# Remodelling a two-helix minibinder against a Dabb family protein

The target is a Dabb family protein from Bacillaceae, possibly one domain of a longer chain.

Target sequence: MKHQIEHLVFFKFKEGTQEIDKNELVNRFRSLEGNIPGLESVSVGLNTTVEQEFADYEFGMRMLFENREMLAAYQLHPNHLEAVQLVGDIVDDVALVDFEISKL

The site combines the helical stretch from Arg68 to Asp89 with strand residues Asp92, Asp93, Val94 and Leu96, plus loop residues Lys14, His77 and Val91. It offers a greasy patch around Ala72, Leu76 and Leu81, bordered by charged and polar side chains.

The binder is an 86-residue minibinder that meets this surface with two helices.

Starting design: SEELESKRRLLEMMKERMIPFEEVLEEYIERREREAEEGEEEGDEEEARHYRSIVRLLKHNKDSPEEVIEELEEEIEELEEEEEEQ

Predicted starting complex, target first:
Amino acid sequence: MKHQIEHLVFFKFKEGTQEIDKNELVNRFRSLEGNIPGLESVSVGLNTTVEQEFADYEFGMRMLFENREMLAAYQLHPNHLEAVQLVGDIVDDVALVDFEISKL
Amino acid sequence: SEELESKRRLLEMMKERMIPFEEVLEEYIERREREAEEGEEEGDEEEARHYRSIVRLLKHNKDSPEEVIEELEEEIEELEEEEEEQ
């Protein structure tokens, strides 16, 4: 039985990272919607949590994939590789959560 | 079959992309390893542990598409055997 995959990604930026660079990363990931086979939707943005003890992850992203194979194919996609290189320049920490959801 | 042809196309594409993916990820891993070493040299153990955690995560992410490729190969072999038995 095939399940959709929720792919959740959270970043902490290196100290001193400029807002323009943070927004460039957001735009890079948002631009993937409609251009990656099997990627059904993207939600991505910068954290607006006001409580400082809960605001350490400054960047949040949710991607919904048709199935596990499409998530793996995305990981190998050239546009994802470009994003990974940008992540490597300005990101200090990454948290990942993947889980399956059943189609109704 | 359409299912077999679709899986074959996906497998071929994933294998072709795997090479540049590994090269990029290796460079990122090496950079984070150097940052962890720099933290150790400066006596910043929290920073060093942080970057080592990132390295472990990145190495784990290399395994995920490899596992999918292996499973897809097995599925294709099973489908090919079923079609040959007819």

In this first template, helix 1 lays Leu10, Met14, Met18, Phe21 and Val24 along the greasy patch, while Arg31 pairs with target Asp89. Helix 2 brings His50, Ile54 and Leu57 to the strand residues, and Glu67 and Glu71 to target Arg68. Every structure here, and every gain, loss or neutral result, is a computational estimate, not a measurement.

## Arg32Lys

Arg32, on helix 1 of the binder, sits close to target Lys14, a like charge. The edit keeps the positive charge but changes the side chain that carries it. Relative to the template, predicted binding deteriorates badly. The model no longer settles on a reliable pose, so there are no new contacts to read, and the old ones don't explain the loss. The template stands.

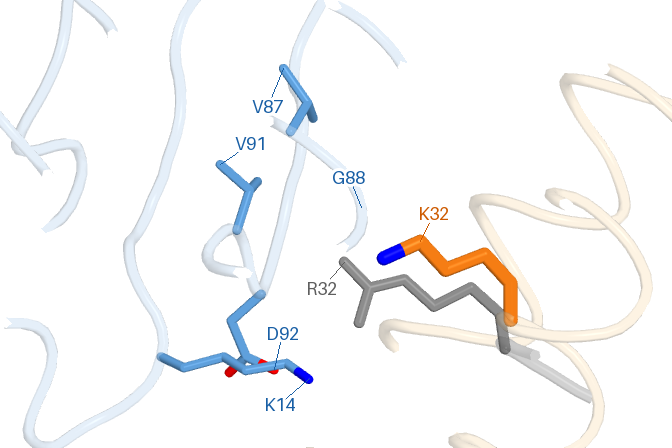
Arg32Lys laid onto the earlier design's pose, with the old side chain gray, the new one orange and target residues Lys14, Val87, Gly88, Val91 and Asp92 blue. The close-ups each come from a single predicted structure, whose polar contacts are dashed; the text goes by what most predictions agree on, which may be fewer bonds.

## Val68Leu

Val68, on helix 2, packs against target Arg68, Glu69 and Ala72. Leucine is also greasy, but slightly larger. Modelling suggests that, upon Val68Leu, the binder loses much of its affinity for the target. No dependable pose emerges; the extra bulk may fit poorly here. The template is unchanged.

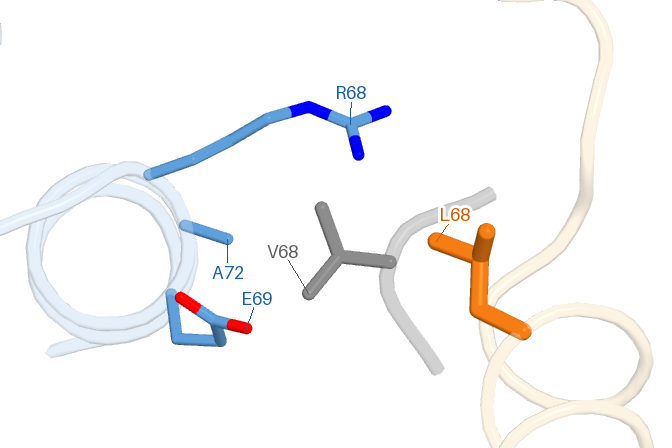
Val68Leu laid onto the earlier design's pose, beside target Arg68, Glu69 and Ala72.

## Tyr28Val

Tyr28, on helix 1, rests on target Val84. Valine removes the aromatic ring and its hydroxyl, leaving a short greasy stub. What Tyr28Val does to predicted binding is weaken it, by a wide margin. The model can't place this mutant with confidence. A likely reason is that valine is too small to replace the tyrosine's contact. The template stays as it was.

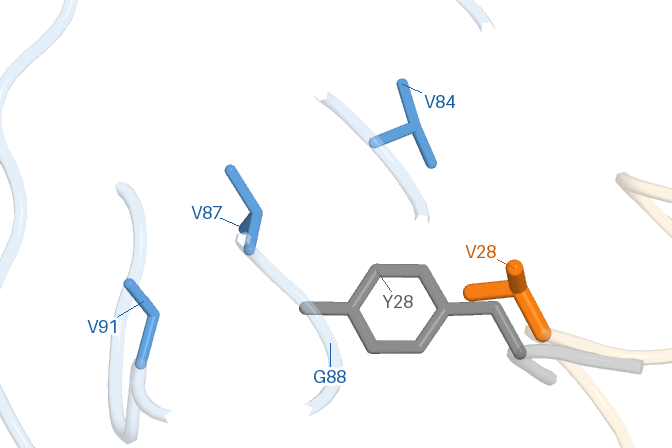
Tyr28Val laid onto the earlier design's pose, with target Val84, Val87, Gly88 and Val91.

## Phe21Leu

Phe21, also on helix 1, packs on target Leu76 and Leu81. Leucine stays greasy but gives up the aromatic ring. The Phe21Leu mutant is predicted to engage the target far less strongly than the template does. Its pose is too uncertain to show what replaces the old packing, so the cause remains open. The template carries on unaltered.

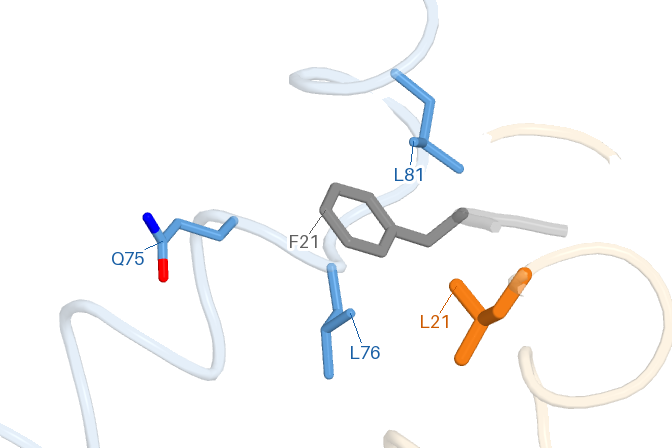
Phe21Leu laid onto the earlier design's pose, with target Gln75, Leu76 and Leu81.

## Arg32Val

This edit returns to Arg32, the neighbor of target Lys14, and removes the charge altogether. In the event of Arg32Val, affinity for the target will probably decrease, and sharply. Again no trustworthy pose results. Relieving the like-charge proximity to Lys14 evidently isn't enough to help in the model, though the contacts don't say why. The template keeps its arginine.

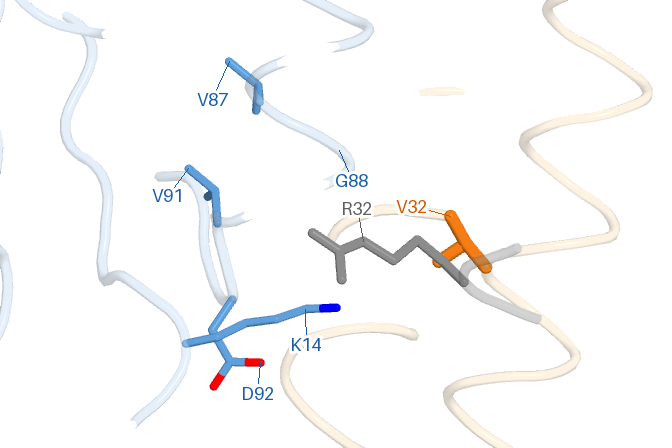
Arg32Val laid onto the earlier design's pose, with target Lys14, Val87, Gly88, Val91 and Asp92.

## Leu10Arg

Leu10, near the start of helix 1, packs on target Glu69 and Met70. Arginine swaps a greasy side chain for a long, charged one. Leu10Arg in the binder is predicted to weaken binding to the target considerably. The interface is not confidently modelled, but a charge probably suits the greasy contact with Met70 poorly, even with an acidic residue nearby. The template remains in place.

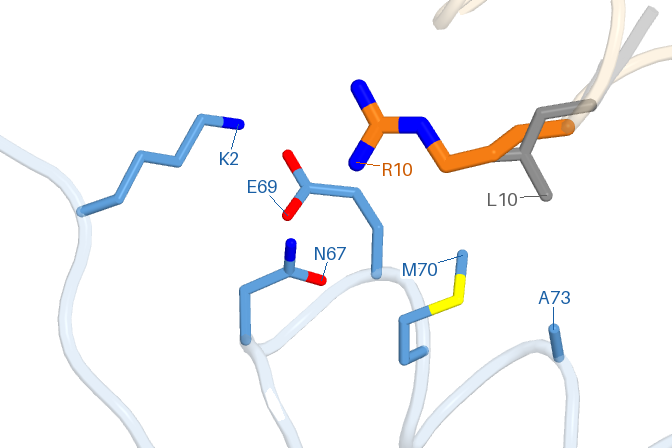
Leu10Arg laid onto the earlier design's pose, with target Lys2, Asn67, Glu69, Met70 and Ala73.

## Glu35Tyr

Glu35 lies toward the end of helix 1 and has no steady contact with the target. Tyrosine replaces its negative charge with an aromatic ring. Relative to the template, binding is predicted to deteriorate severely. The model finds no firm pose, and because the original residue touches nothing consistently, the contacts offer no explanation. The template is retained.

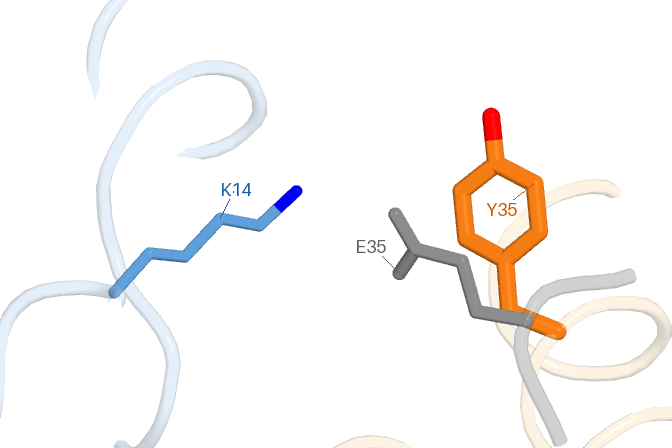
Glu35Tyr laid onto the earlier design's pose, with target Lys14.

## Glu35Lys

At the same position, with the same lack of steady target contact, lysine reverses the charge. Modelling suggests that, upon Glu35Lys, the binder loses a great deal of affinity for the target. Its placement is again unreliable, and the cause is unclear. The template still carries Glu35.

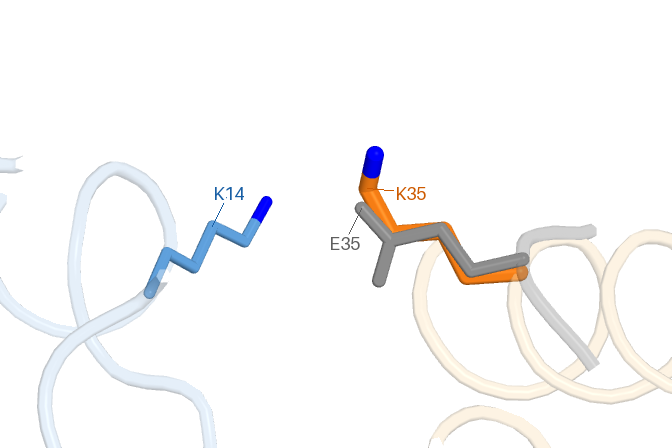
Glu35Lys laid onto the earlier design's pose, with target Lys14.

## Arg32Asn/His50Lys

Two edits arrive together. Arg32 sits near target Lys14; His50, on helix 2, hydrogen-bonds to the backbone of target Asp92 and packs on Asp92 and Asp93. What Arg32Asn/His50Lys does to predicted binding is weaken it, heavily. Without a confident pose, neither edit can be singled out, although Arg32 has already proved sensitive to replacement on its own. The template does not change.

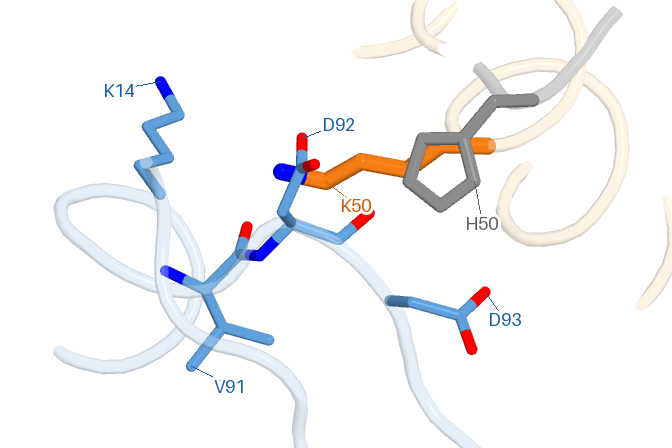
His50Lys, from the double mutant, laid onto the earlier design's pose, with target Lys14, Val91, Asp92 and Asp93.

## Tyr28Met/His50Arg

This pair revisits Tyr28, which rests on target Val84, and His50, which contacts Asp92 and Asp93. The Tyr28Met/His50Arg mutant is predicted to engage the target more strongly than the template does. Met28 now packs on both Val84 and Gln85, Arg50 forms a salt bridge with Asp92, and the binder's Ile54 gains contact with target Val91. A flexible greasy side chain and a positive charge beside an acid both make sense here, but the two contributions can't be separated. Both edits enter the template.

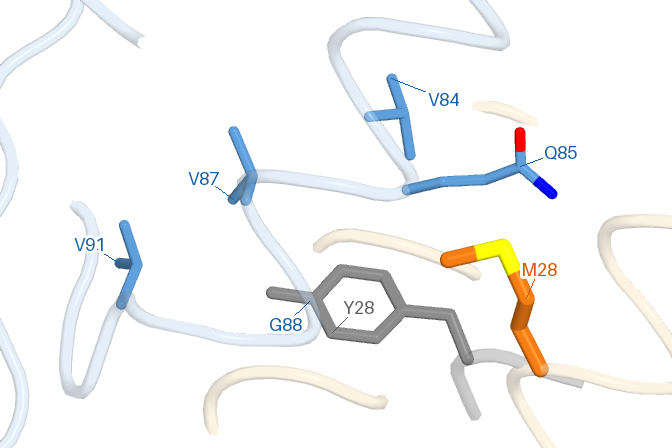
Tyr28Met, from the double mutant, with target Val84, Gln85, Val87, Gly88 and Val91.

## Leu10Lys

Leu10 still packs on target Glu69 and Met70, and lysine places a positive charge there. In the event of Leu10Lys, affinity for the target will probably decrease by a large amount. This time the new contact is visible: Lys10 forms a salt bridge with Glu69, while Ile54 loses Val91. The likely lesson is that one salt bridge doesn't repay the lost greasy packing. The template keeps Leu10.

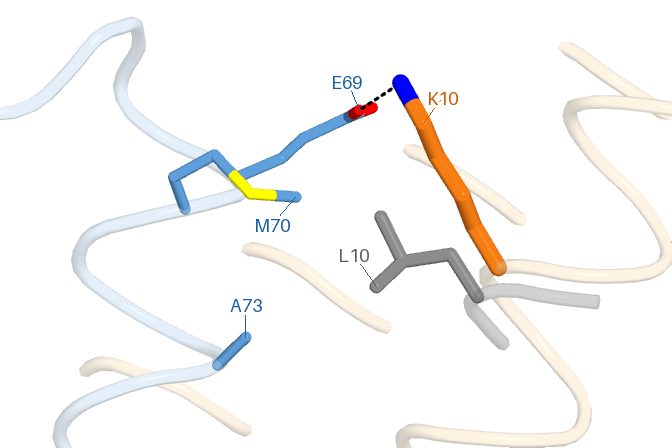
Leu10Lys with target Glu69, Met70 and Ala73.

## Val24Glu

Val24, on helix 1, packs on target Leu81, with Gln85 close by. Glutamate exchanges a small greasy side chain for a longer, acidic one. Val24Glu in the binder is predicted to strengthen binding to the target. Glu24 keeps the contact with Leu81 and adds a hydrogen bond to Gln85, while the binder's His60 and Asn61 each gain one to Gln75. A polar partner for Gln85 probably helps. The edit joins the template.

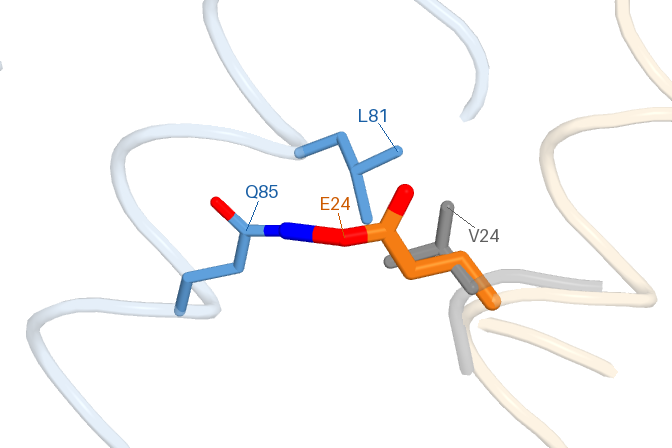
Val24Glu with target Leu81 and Gln85.

## Phe21Val

In the current template, Phe21 packs on target Gln75, Leu76 and Leu81. Valine is much smaller and not aromatic. Relative to the template, predicted binding improves greatly. Val21 itself touches only Leu76, but nearby residues fill in: Leu25 reaches Leu81, Asn61 packs on His80 and Pro65 packs on Ala72. The smaller side chain may let these neighbors approach. Phe21Leu fared badly in the original template, so small size alone is no guarantee. Phe21Val is carried forward.

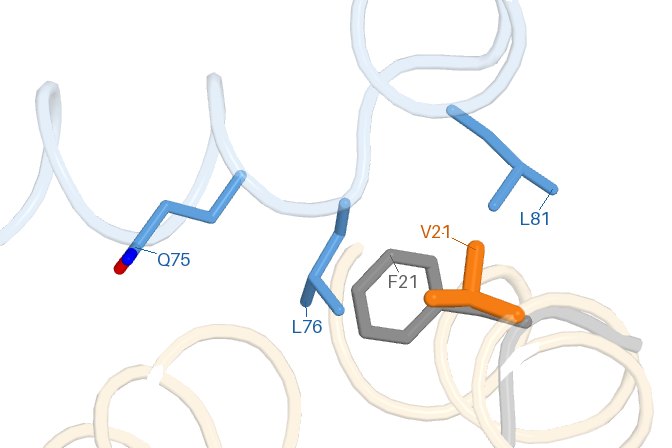
Phe21Val with target Gln75, Leu76 and Leu81.

## Val68Leu in the updated template

The same edit is now made in a changed setting, where Val68 still packs on target Arg68, Glu69 and Ala72. Modelling suggests that, upon Val68Leu, the binder loses much of its affinity for the target. Leu68 keeps all three contacts, yet others disappear: Leu10 with Met70, Pro65 with Ala72, and the salt bridge from Glu67 to Arg68. The added bulk may disturb its surroundings. Val68 stays.

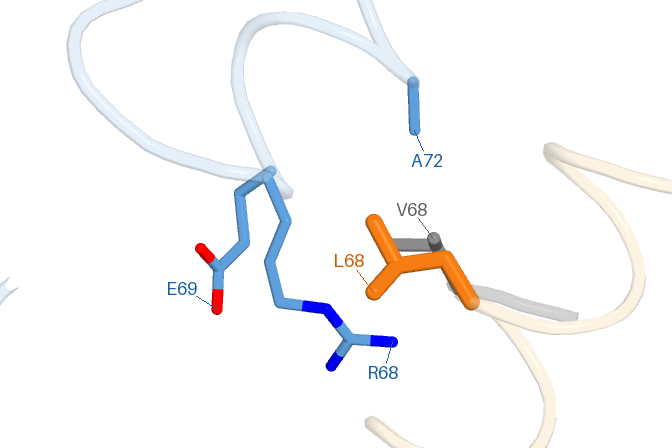
Val68Leu in the updated template, with target Arg68, Glu69 and Ala72.

## His60Tyr/Asn61Lys

On helix 2, His60 and Asn61 both hydrogen-bond to target Gln75, and Asn61 also packs on His80. What His60Tyr/Asn61Lys does to predicted binding is weaken it, strongly. Tyr60 turns to Leu96 and Asp98, while Lys61 contacts His80 and Val84. Met14 and Ile54 each gain a contact, but both hydrogen bonds to Gln75 vanish, as does Pro65's packing on Ala72 and Gln75. Losing that cluster probably costs more than the new contacts return. The template is kept.

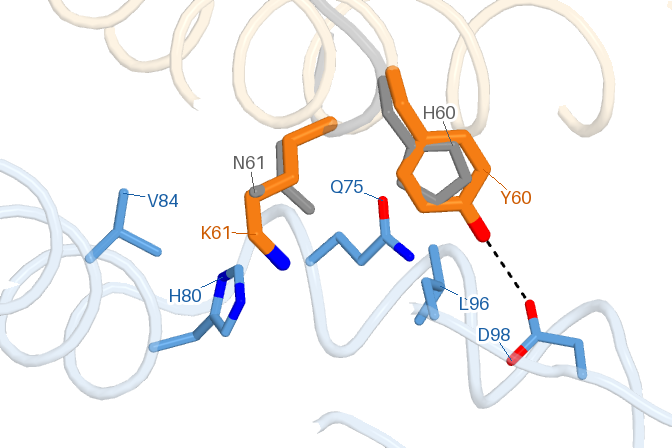
His60Tyr/Asn61Lys with target Gln75, His80, Val84, Leu96 and Asp98.

## Asn61Lys

Here Asn61, with its hydrogen bond to target Gln75 and its packing on His80, changes alone. The Asn61Lys mutant is predicted to engage the target far less strongly than the template does. Lys61 again contacts His80 and Val84, but its bond to Gln75 is gone, along with His60's. Ile54 also loses Val91, and Pro65 loses Ala72. This edit is therefore enough to do harm by itself, probably through the lost polar contacts at Gln75. The template keeps Asn61.

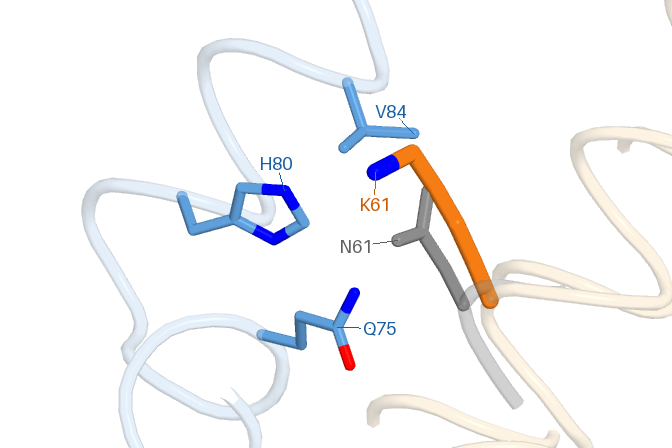
Asn61Lys with target Gln75, His80 and Val84.

## The best design and what this target wants

The best design is the template formed by Tyr28Met/His50Arg, Val24Glu and Phe21Val, predicted to bind far better than the starting design.

Final sequence: SEELESKRRLLEMMKERMIPVEEELEEMIERREREAEEGEEEGDEEEARRYRSIVRLLKHNKDSPEEVIEELEEEIEELEEEEEEQ

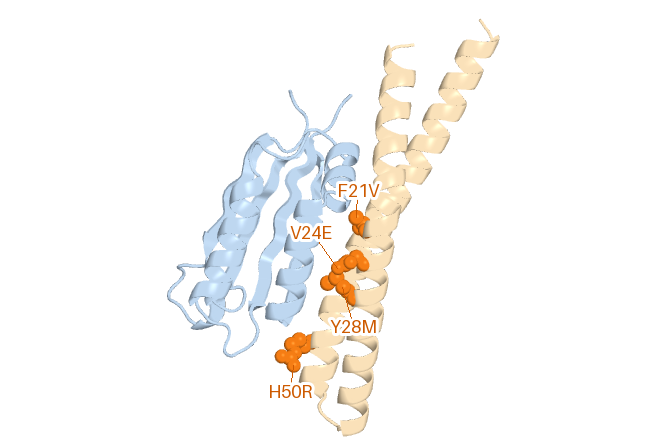
The whole final complex, with the target pale blue, the binder pale orange and the side chains that differ from the start shown as orange spheres.

The predictions favor a greasy helix 1 along target Ala72, Leu76 and Leu81, made by Met14, Met18, Val21 and Leu25. Leu10 should stay greasy beside Met70: both positively charged replacements fail, even when one pairs with Glu69. Position 21 favors valine in the later template, though leucine failed in the earlier one.

Farther along, Glu24 suits the Leu81 and Gln85 pair. Met28 and Arg50 look well matched to Val84 and Asp92, but they were only tested together. Arg32 is best left alone: lysine and valine each fail there, and in the final model it forms a salt bridge with Asp89.

On helix 2, position 68 calls for valine rather than the bulkier leucine, with Glu67 and Glu71 pairing with Arg68 on either side. Asn61 should remain to hold Gln75; the effect of changing His60 alone is unknown. Glu35 also tolerates neither replacement tried, for reasons the contacts don't reveal. Above all, the predictions warn against trading a well-packed or shared contact for a single new charged one.